Interviewer: The target is a helix-turn-helix transcriptional regulator from Lachnospiraceae.

Target sequence: MVTLAEEDWRKLDDCILKIHTTEALDVMQKQFMEDLDGLIPNQKSFFDLCSCKDGQFYFFQPVSVNMTVEQITSYYNQYQFSDYVAWIFNTDQPIIYSDSDIVSNLVRENSLIYKRWMEPMGVYYSMGSTIVEHQIMFGSITLFRSREASDFGEREIEILKILNRHLSASFSMRFPNGLKKNDKETDKSLMKRYGLTEREAEIMELIISGISNQQIGETLFISENTVKKHINNLYRKLDVVNRSQLMTNYYNQASMLVDINKRENPEAVPRFMKSR

Starting binder: MTKAEKDFAYFLASDFYEVFKEEGKIDMSAEEFFKLFKEVFDEFLKSGNDDMDKLFEKFLKKL

The two are predicted to dock like this:
């Protein structure tokens, strides 16, 4: 049994209180990540939410205090398919892991995700958890440490176990049928919140898809000059100054698809990759 | 060794192929690479060993 210091218990108590009393999820997530940094020192970490639709998990609303949007979105767009810990999403039970229990240093250092994503961010070790209650997944916590730092140990595992139980309980009580990400409701909410016209919302979606102003004009049957005028109004309403900033703000809320049918049955989890 | 453990081993080998090919550390085709991995893996399994690290150490030495 790991014994935690009195200071750790005081920080846990404060963090747990905020988990249960902060109604706005994005505010709770940010407070949690700030508190987590003091409990489990780390170089990179993030907290994302999860919903399930048609048998697929959709991760959304990633929150971090020490990672860029590009670092987070590149994982979901590219490196998740090479992630040796991604099996944790194939189970309907909460998982706490340290990647040193899953792969040796030899395997880690030769993996694609390490070489192309972790090493450029200056991280080497990972630990994390899935937030699950009554077989419903609500999100996950992932932390990374540099090679120069100590690996995550029994103290860090115990702290995350305690916090994960409270997160799981809080989400289950508030969202007994799980979290929902609704792209159509998100579009309507943005229109109401920022006063977007239907045309401006259409243009925002097309900008996010990555097409040029000329292609937007062709799609909507309007001139490129008219597109530019709509875009300028859109930027002003969203309080951004250019396309890059709009894209960055959008991807902080990006939906990330995880195909749970691509992974094996949880009962087939390798014996050397068990939850701690 | 379970099916999941075998699938994970091949997942890691696939990662190694991608990295080594891109870095210019190997000059073999995917077919040659996975044929070699299969030979090492089958021999490793016959020895009764299930240490994934030892498997990849042995495999990397044969590259």
């Amino acid at each position: 049994m790991v014994t935690l210091a009195e200071e750790d218990w005081r920080k846990l108590d404060d963090c747990i209180l905020k988990i249960h009393t902060t109604e706005a999820l994005d505010v709770m997530q940010k407070q949690f990540m700030e508190d987590l940094d003091g409990l489990i020192p780390n170089q990179k970490s993030f907290f994302d939410l999860c919903s399930c639709k048609d048998g697929q998990f959709y991760f959304f609303q990633p929150v971090s205090v020490n990672m860029t949007v590009e670092q987070i979105t590149s994982y979901y767009n590219q490196y998740q398919f090479s992630d040796y810990v991604a099996w944790i999403f194939n189970t309907d039970q909460p998982i706490i892991y340290s990647d040193s229990d899953i792969v040796s240093n030899l395997v880690r250092e030769n993996s694609l995700i390490y070489k192309r994503w972790m090493e450029p961010m200056g991280v080497y070790y990972s630990m994390g958890s899935t937030i699950v209650e009554h077989q419903i997944m609500f999100g996950s916590i992932t932390l990374f440490r540099s090679r120069e730092a100590s690996d995550f140990g029994e103290r860090e595992i115990e702290i995350l176990k305690i916090l994960n139980r409270h997160l799981s309980a809080s989400f289950s009580m508030r969202f007994p049928n799980g979290l929902k990400k609704n792209d159509k409701e998100t579009d309507k909410s943005l229109m109401k919140r920022y006063g977007l016209t239907e045309r401006e919302a259409e243009i925002m979606e097309l900008i996010i898809s990555g097409i040029s102003n000329q292609q937007i004009g062709e799609t909507l049957f309007i001139s490129e000059n008219t597109v530019k005028k709509h875009i300028n109004n859109l930027y002003r309403k969203l309080d951004v100054v250019n396309r890059s900033q709009l894209m960055t703000n959008y991807y902080n809320q990006a939906s990330m698809l995880v195909d749970i049918n691509k992974r094996e049955n949880p009962e087939a989890v390798p014996r050397f990759m068990k939850s701690r | 060794m379970t099916k999941a453990e075998k699938d994970f081993a091949y997942f890691l080998a696939s990662d190694f192929y991608e990295v080594f090919k891109e870095e210019g550390k190997i000059d073999m085709s995917a077919e040659e690479f996975f044929k070699l991995f299969k030979e090492v893996f089958d021999e490793f399994l016959k020895s009764g060993n299930d240490d994934m690290d030892k498997l990849f150490e042995k495999f990397l030495k044969k590259l």

Designer: Every structure and binding outcome here comes from computation rather than experiment.

Interviewer: Can I order Ala4Glu+Leu12Met+Phe56Leu without worrying about losing binding?

Designer: Yes, predicted binding improves greatly, and this becomes the template, the design we build on. In the binder's first helix, position 4 trades target Ala268 and Pro270 for Arg263 and a hydrogen bond to Asn265's backbone. Position 12 moves from target Val107 to Ser111, while Leu56 keeps Val107. Binder Asp7, Phe8 and Phe11 newly meet target Trp87, and covering that large ring may explain the gain.

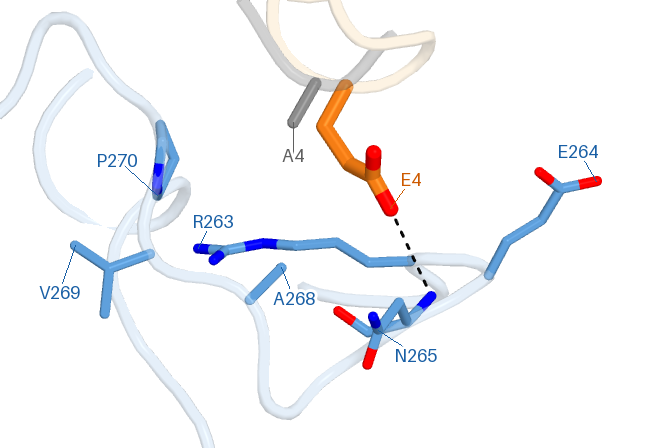
Ala4Glu near target Arg263, Asn265 and Pro270, with the old side chain gray, the new orange and target residues blue. In every panel, a dashed line is a polar contact in that particular model; the text counts only contacts that most of the models share.

Interviewer: Is binding preserved in Glu5Ser+Glu22Arg+Glu23Lys?

Designer: No, it is predicted to fall sharply, with no reliable placement on the target. In the template, Glu5 touches target Arg271 and Phe272, while Glu22 and Glu23 form salt bridges with target Arg116 and Lys115. Reversing those charges plausibly turns attraction into repulsion.

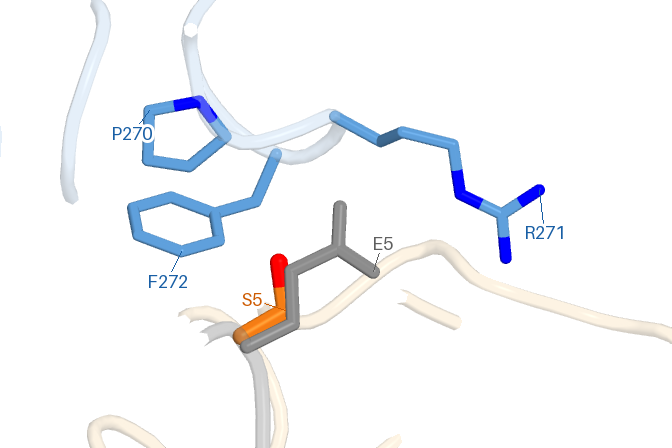
Glu5Ser overlaid on the template's pose, near target Pro270, Arg271 and Phe272.

Interviewer: If Asp7Leu+Met12Asn+Asp15His were built, would it beat the template?

Designer: Probably not; it is expected to fall far short, and its bound position is uncertain. The template's Asp7 touches target Trp87, its Met12 touches Ser111, and its Asp15 hydrogen-bonds to Leu112's backbone. A bulky histidine might disrupt that bond, but any of these changes could contribute.

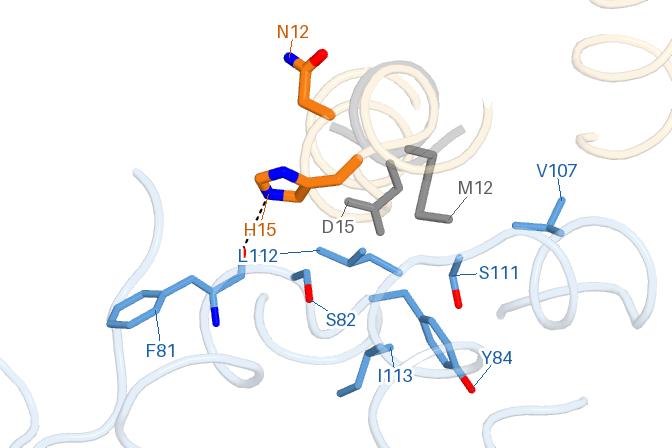
Asp15His+Met12Asn near target Tyr84, Ser111 and Leu112.

Interviewer: Can I order Phe8Tyr+Asp50Glu and keep binding?

Designer: No, modelled binding drops. Binder Glu50, in a loop, gains a salt bridge with target Arg271, but binder positions 8 and 11 lose target Tyr84, and Asp15 loses its hydrogen bond. Tyrosine's added hydroxyl may fit poorly among these closely packed rings.

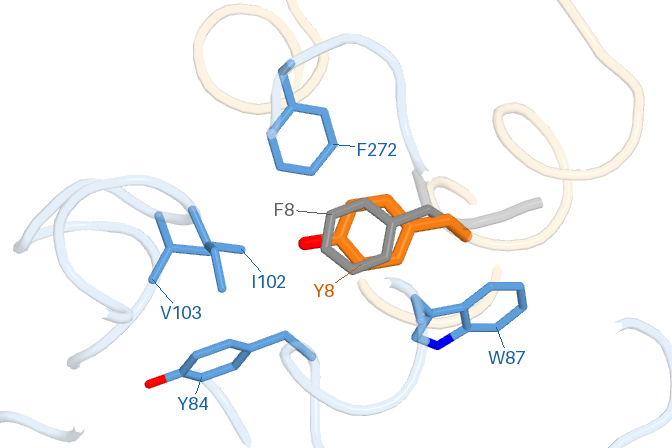
Phe8Tyr among target Tyr84, Trp87 and Phe272.

Interviewer: Does Asp15Gln+Asp50Gln preserve binding?

Designer: It is predicted to improve it, so this becomes the template. Binder Gln15 keeps the bond to target Leu112's backbone and adds one to Ser82's. Glutamine is longer than aspartate and can both donate and accept hydrogen bonds, which may let it span them. Binder position 50 has no lasting contact either way, though losing its charge could also matter.

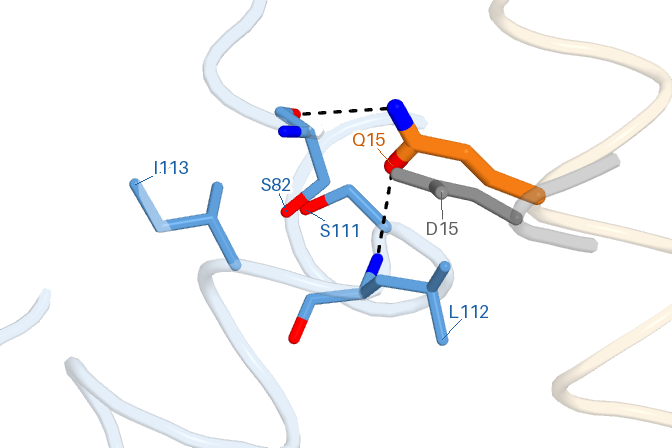
Asp15Gln beside target Ser82 and Leu112.

Interviewer: Would Phe8Gly+Met52Leu beat the template?

Designer: No, predicted binding is far weaker. The binder shifts, and its Leu52, Met12 and Leu56 pick up target Phe272, but position 8 loses target Tyr84 and Trp87. Glycine probably leaves a gap where the ring was, and it also tends to loosen helices.

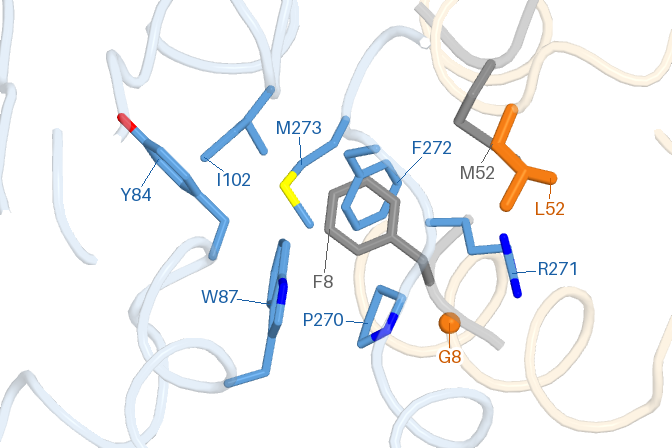
Phe8Gly+Met52Leu near target Tyr84, Trp87 and Phe272.

Interviewer: Is Phe20Tyr+Glu22Tyr+Glu23Asp safe to order?

Designer: Binding is expected to hold steady, so the template stays. Binder Tyr20 adds a hydrogen bond to target Asn110. However, Tyr22 rests against target Arg116 without the salt bridge, and the shorter Asp23 hardly reaches target Lys115. The gain and losses may cancel.

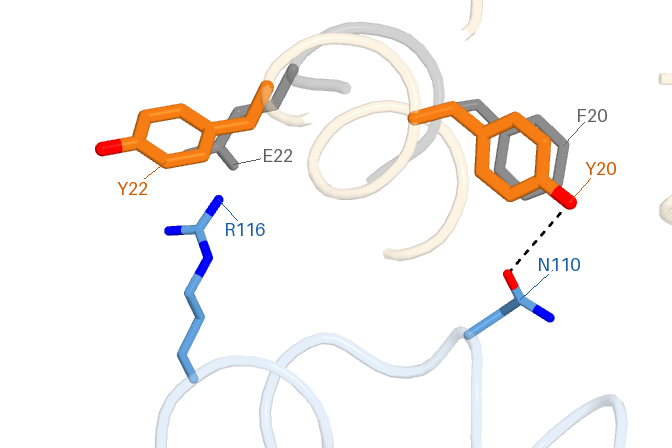
Phe20Tyr+Glu22Tyr beside target Asn110 and Arg116.

Interviewer: Is binding preserved with Phe8Leu+Phe11Tyr+Leu60His?

Designer: No, it is greatly reduced in the prediction, which yields no trustworthy arrangement. The template's Phe8 and Phe11 lie against target Tyr84 and Trp87, and its Leu60 against Leu106, Val107 and Asn110. Removing a ring and adding polar groups could spoil both largely hydrophobic patches.

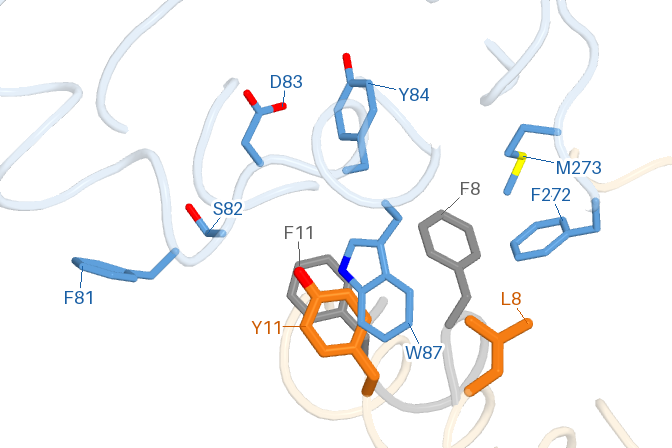
Phe11Tyr+Phe8Leu overlaid on the template's pose, near target Ser82, Tyr84 and Trp87.

Interviewer: Once built, would Phe41Arg+Glu57Val outdo the template?

Designer: Most likely, yes; computed binding improves, and we carry both forward. The contacts don't explain why. Position 41, in the binder's second helix, has no persistent target contact before or after. Val57 gives up glutamate's hydrogen bond to target Ser104 and only grazes that region.

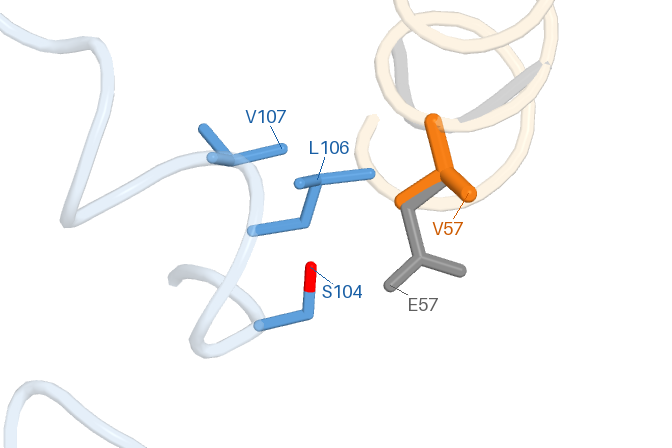
Glu57Val near target Ser104, Leu106 and Val107, with the old binder overlaid on the new pose.

Interviewer: Can I order Glu5Asn+Ser47Ala+Met52Pro without losing binding?

Designer: Yes, binding is expected to improve, making this the template. None of the new side chains holds a target contact, and position 52 loses target Phe272. The binder shifts, however, so its Lys3 forms a salt bridge with target Glu267 and its Tyr10 meets Asn265. The benefit may be indirect, and it comes despite binder Asp7 approaching the similarly charged Glu267.

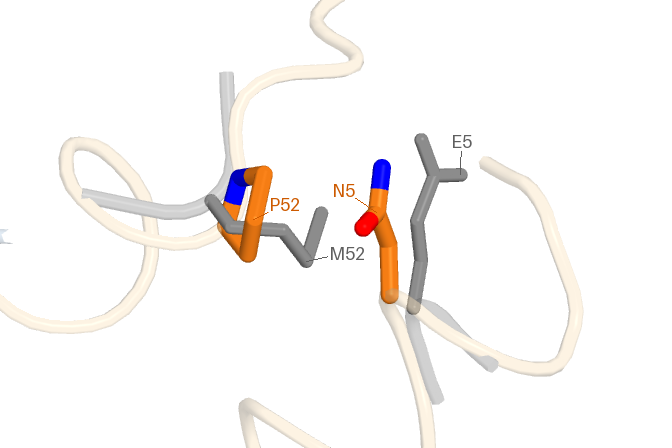
Glu5Asn+Met52Pro, with the old binder overlaid on the new pose and no target residue close enough to draw.

Interviewer: Does binding survive Ser14Lys+Ala30Lys+Lys61Asn?

Designer: Yes, predicted binding is essentially unchanged, and we keep the existing template. Binder positions 14 and 30 form no stable target contacts, and Asn61 merely brushes target Leu106, so there is probably little to gain or lose.

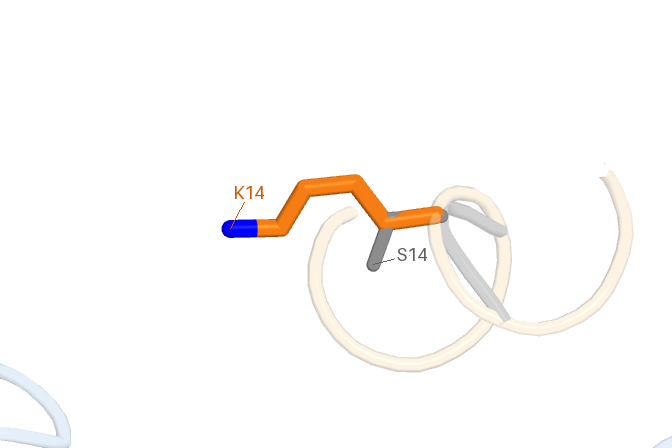
Ser14Lys, with the old binder overlaid on the new pose and no target residue close enough to draw.

Interviewer: Would Asp7Leu+Phe8Tyr+Asp53Glu bind better than the template?

Designer: Probably not; it falls short in the model. Binder Glu53 keeps the hydrogen bonds to target Ser104 and adds contact with Val107, while Leu7 keeps target Trp87 and removes an unfavorable charge pairing. But Tyr8 again loses target Tyr84, and binder Lys3's salt bridge and Tyr10's contact with Asn265 disappear. The repeat casts suspicion on Tyr8, though neither step isolates it.

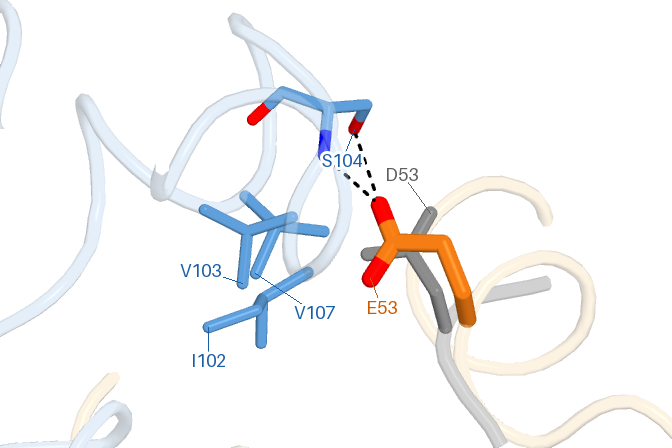
Asp53Glu near target Val103, Ser104 and Val107.

Interviewer: Could I safely order Glu4Leu+Asp7Met+Leu56Ile?

Designer: No, expected binding drops steeply. In the current template, Glu4 forms a salt bridge with target Arg271, which leucine cannot make. Binder positions 4 and 7 still touch target Trp87, Met7 adds Pro266, and Ile56 keeps Val107. Yet the binder moves, parting its Lys3 from target Glu267, Tyr10 from Asn265 and Phe16 from Val107. Charge pairing may help align this end of the helix.

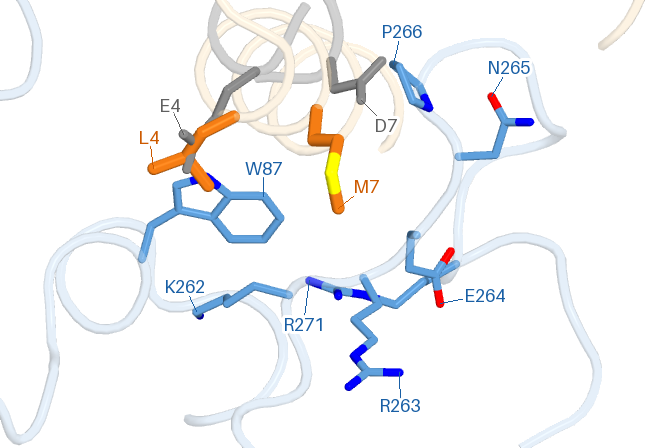
Asp7Met+Glu4Leu near target Trp87, Pro266 and Arg271.

Interviewer: Is binding retained in Val19Ser+Asp53Thr+Val57Tyr?

Designer: No, the prediction is much poorer and gives no dependable complex. The template's Val19 touches target Leu112 and Lys115, and its Asp53 hydrogen-bonds to Ser104. Serine offers less hydrophobic surface, threonine may miss those bonds, and tyrosine could crowd the interface.

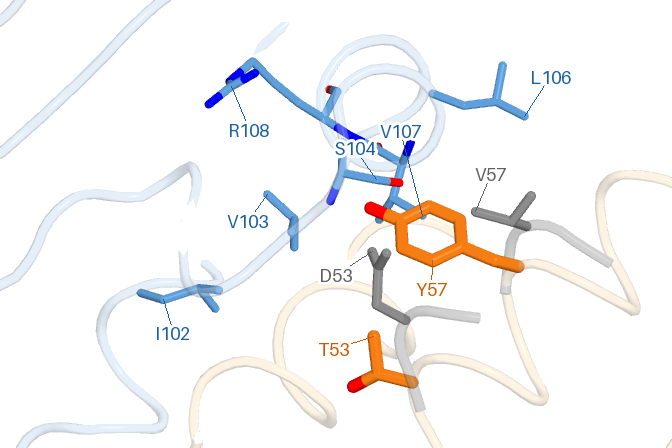
Asp53Thr+Val57Tyr overlaid on the template's pose, near target Ser104, Leu106 and Val107.

Interviewer: Assuming Phe11Glu+Val19Asp+Glu22Asp were built, would it beat the template?

Designer: Probably not; it is predicted to bind far worse, with no settled position. Charges replace binder Phe11, beside target Tyr84 and Trp87, and binder Val19, beside target Leu112. Burying them is probably costly, and the shorter Asp22 may struggle to reach target Arg116.

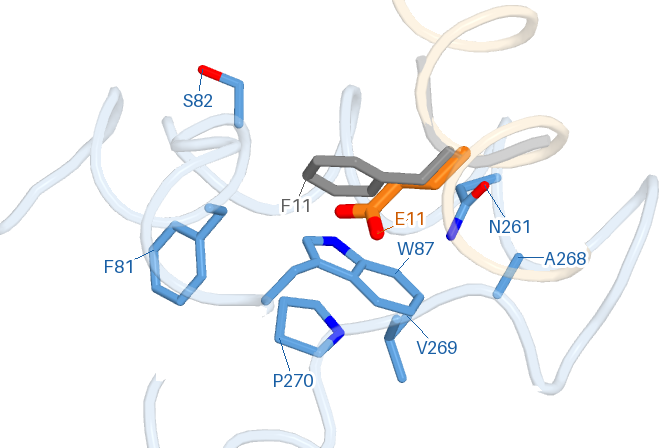
Phe11Glu overlaid on the template's pose, near target Phe81, Ser82 and Trp87.

Interviewer: Which design comes out best overall?

Designer: The template from the Glu5Asn+Ser47Ala+Met52Pro step, which also carries Ala4Glu+Leu12Met+Phe56Leu, Asp15Gln+Asp50Gln and Phe41Arg+Glu57Val. It is predicted to bind far better than the start, with a confidently modelled interface.

Final binder: MTKENKDFAYFMASQFYEVFKEEGKIDMSAEEFFKLFKEVRDEFLKAGNQDPDKLLVKFLKKL

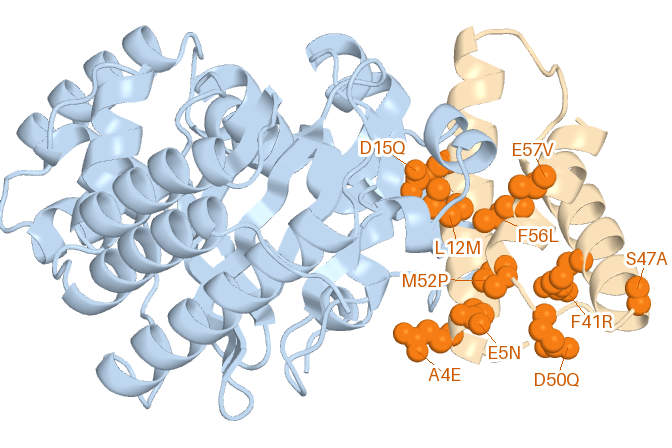
The final complex, with the target pale blue, the binder pale orange and side chains that differ from the start as orange spheres.

Interviewer: So what does this target want from a binder?

Designer: The changes come in groups, so individual roles are inferred. In the binder's first helix, the predictions favor phenylalanines at 8 and 11 against target Tyr84 and Trp87, with Met12 alongside, and glutamine at 15 bonding to the backbones of target Ser82 and Leu112. Hydrophobic binder residues at 16, 19 and 20 extend the interface over target Val107, Asn110 and Leu112. In the third helix, they favor Asp53 bonding to target Ser104, and leucines at 56 and 60 around target Val107.

At the edges they favor complementary charges, pairing binder Lys3, Glu4, Glu22 and Glu23 with target Glu267, Arg271, Arg116 and Lys115 respectively, although the last two pairings can be traded away in a variant with Tyr20. They argue against reversing those two charges, shrinking the ring at 8, adding polarity at 8, 11 or 19, and making positions 4 and 7 hydrophobic.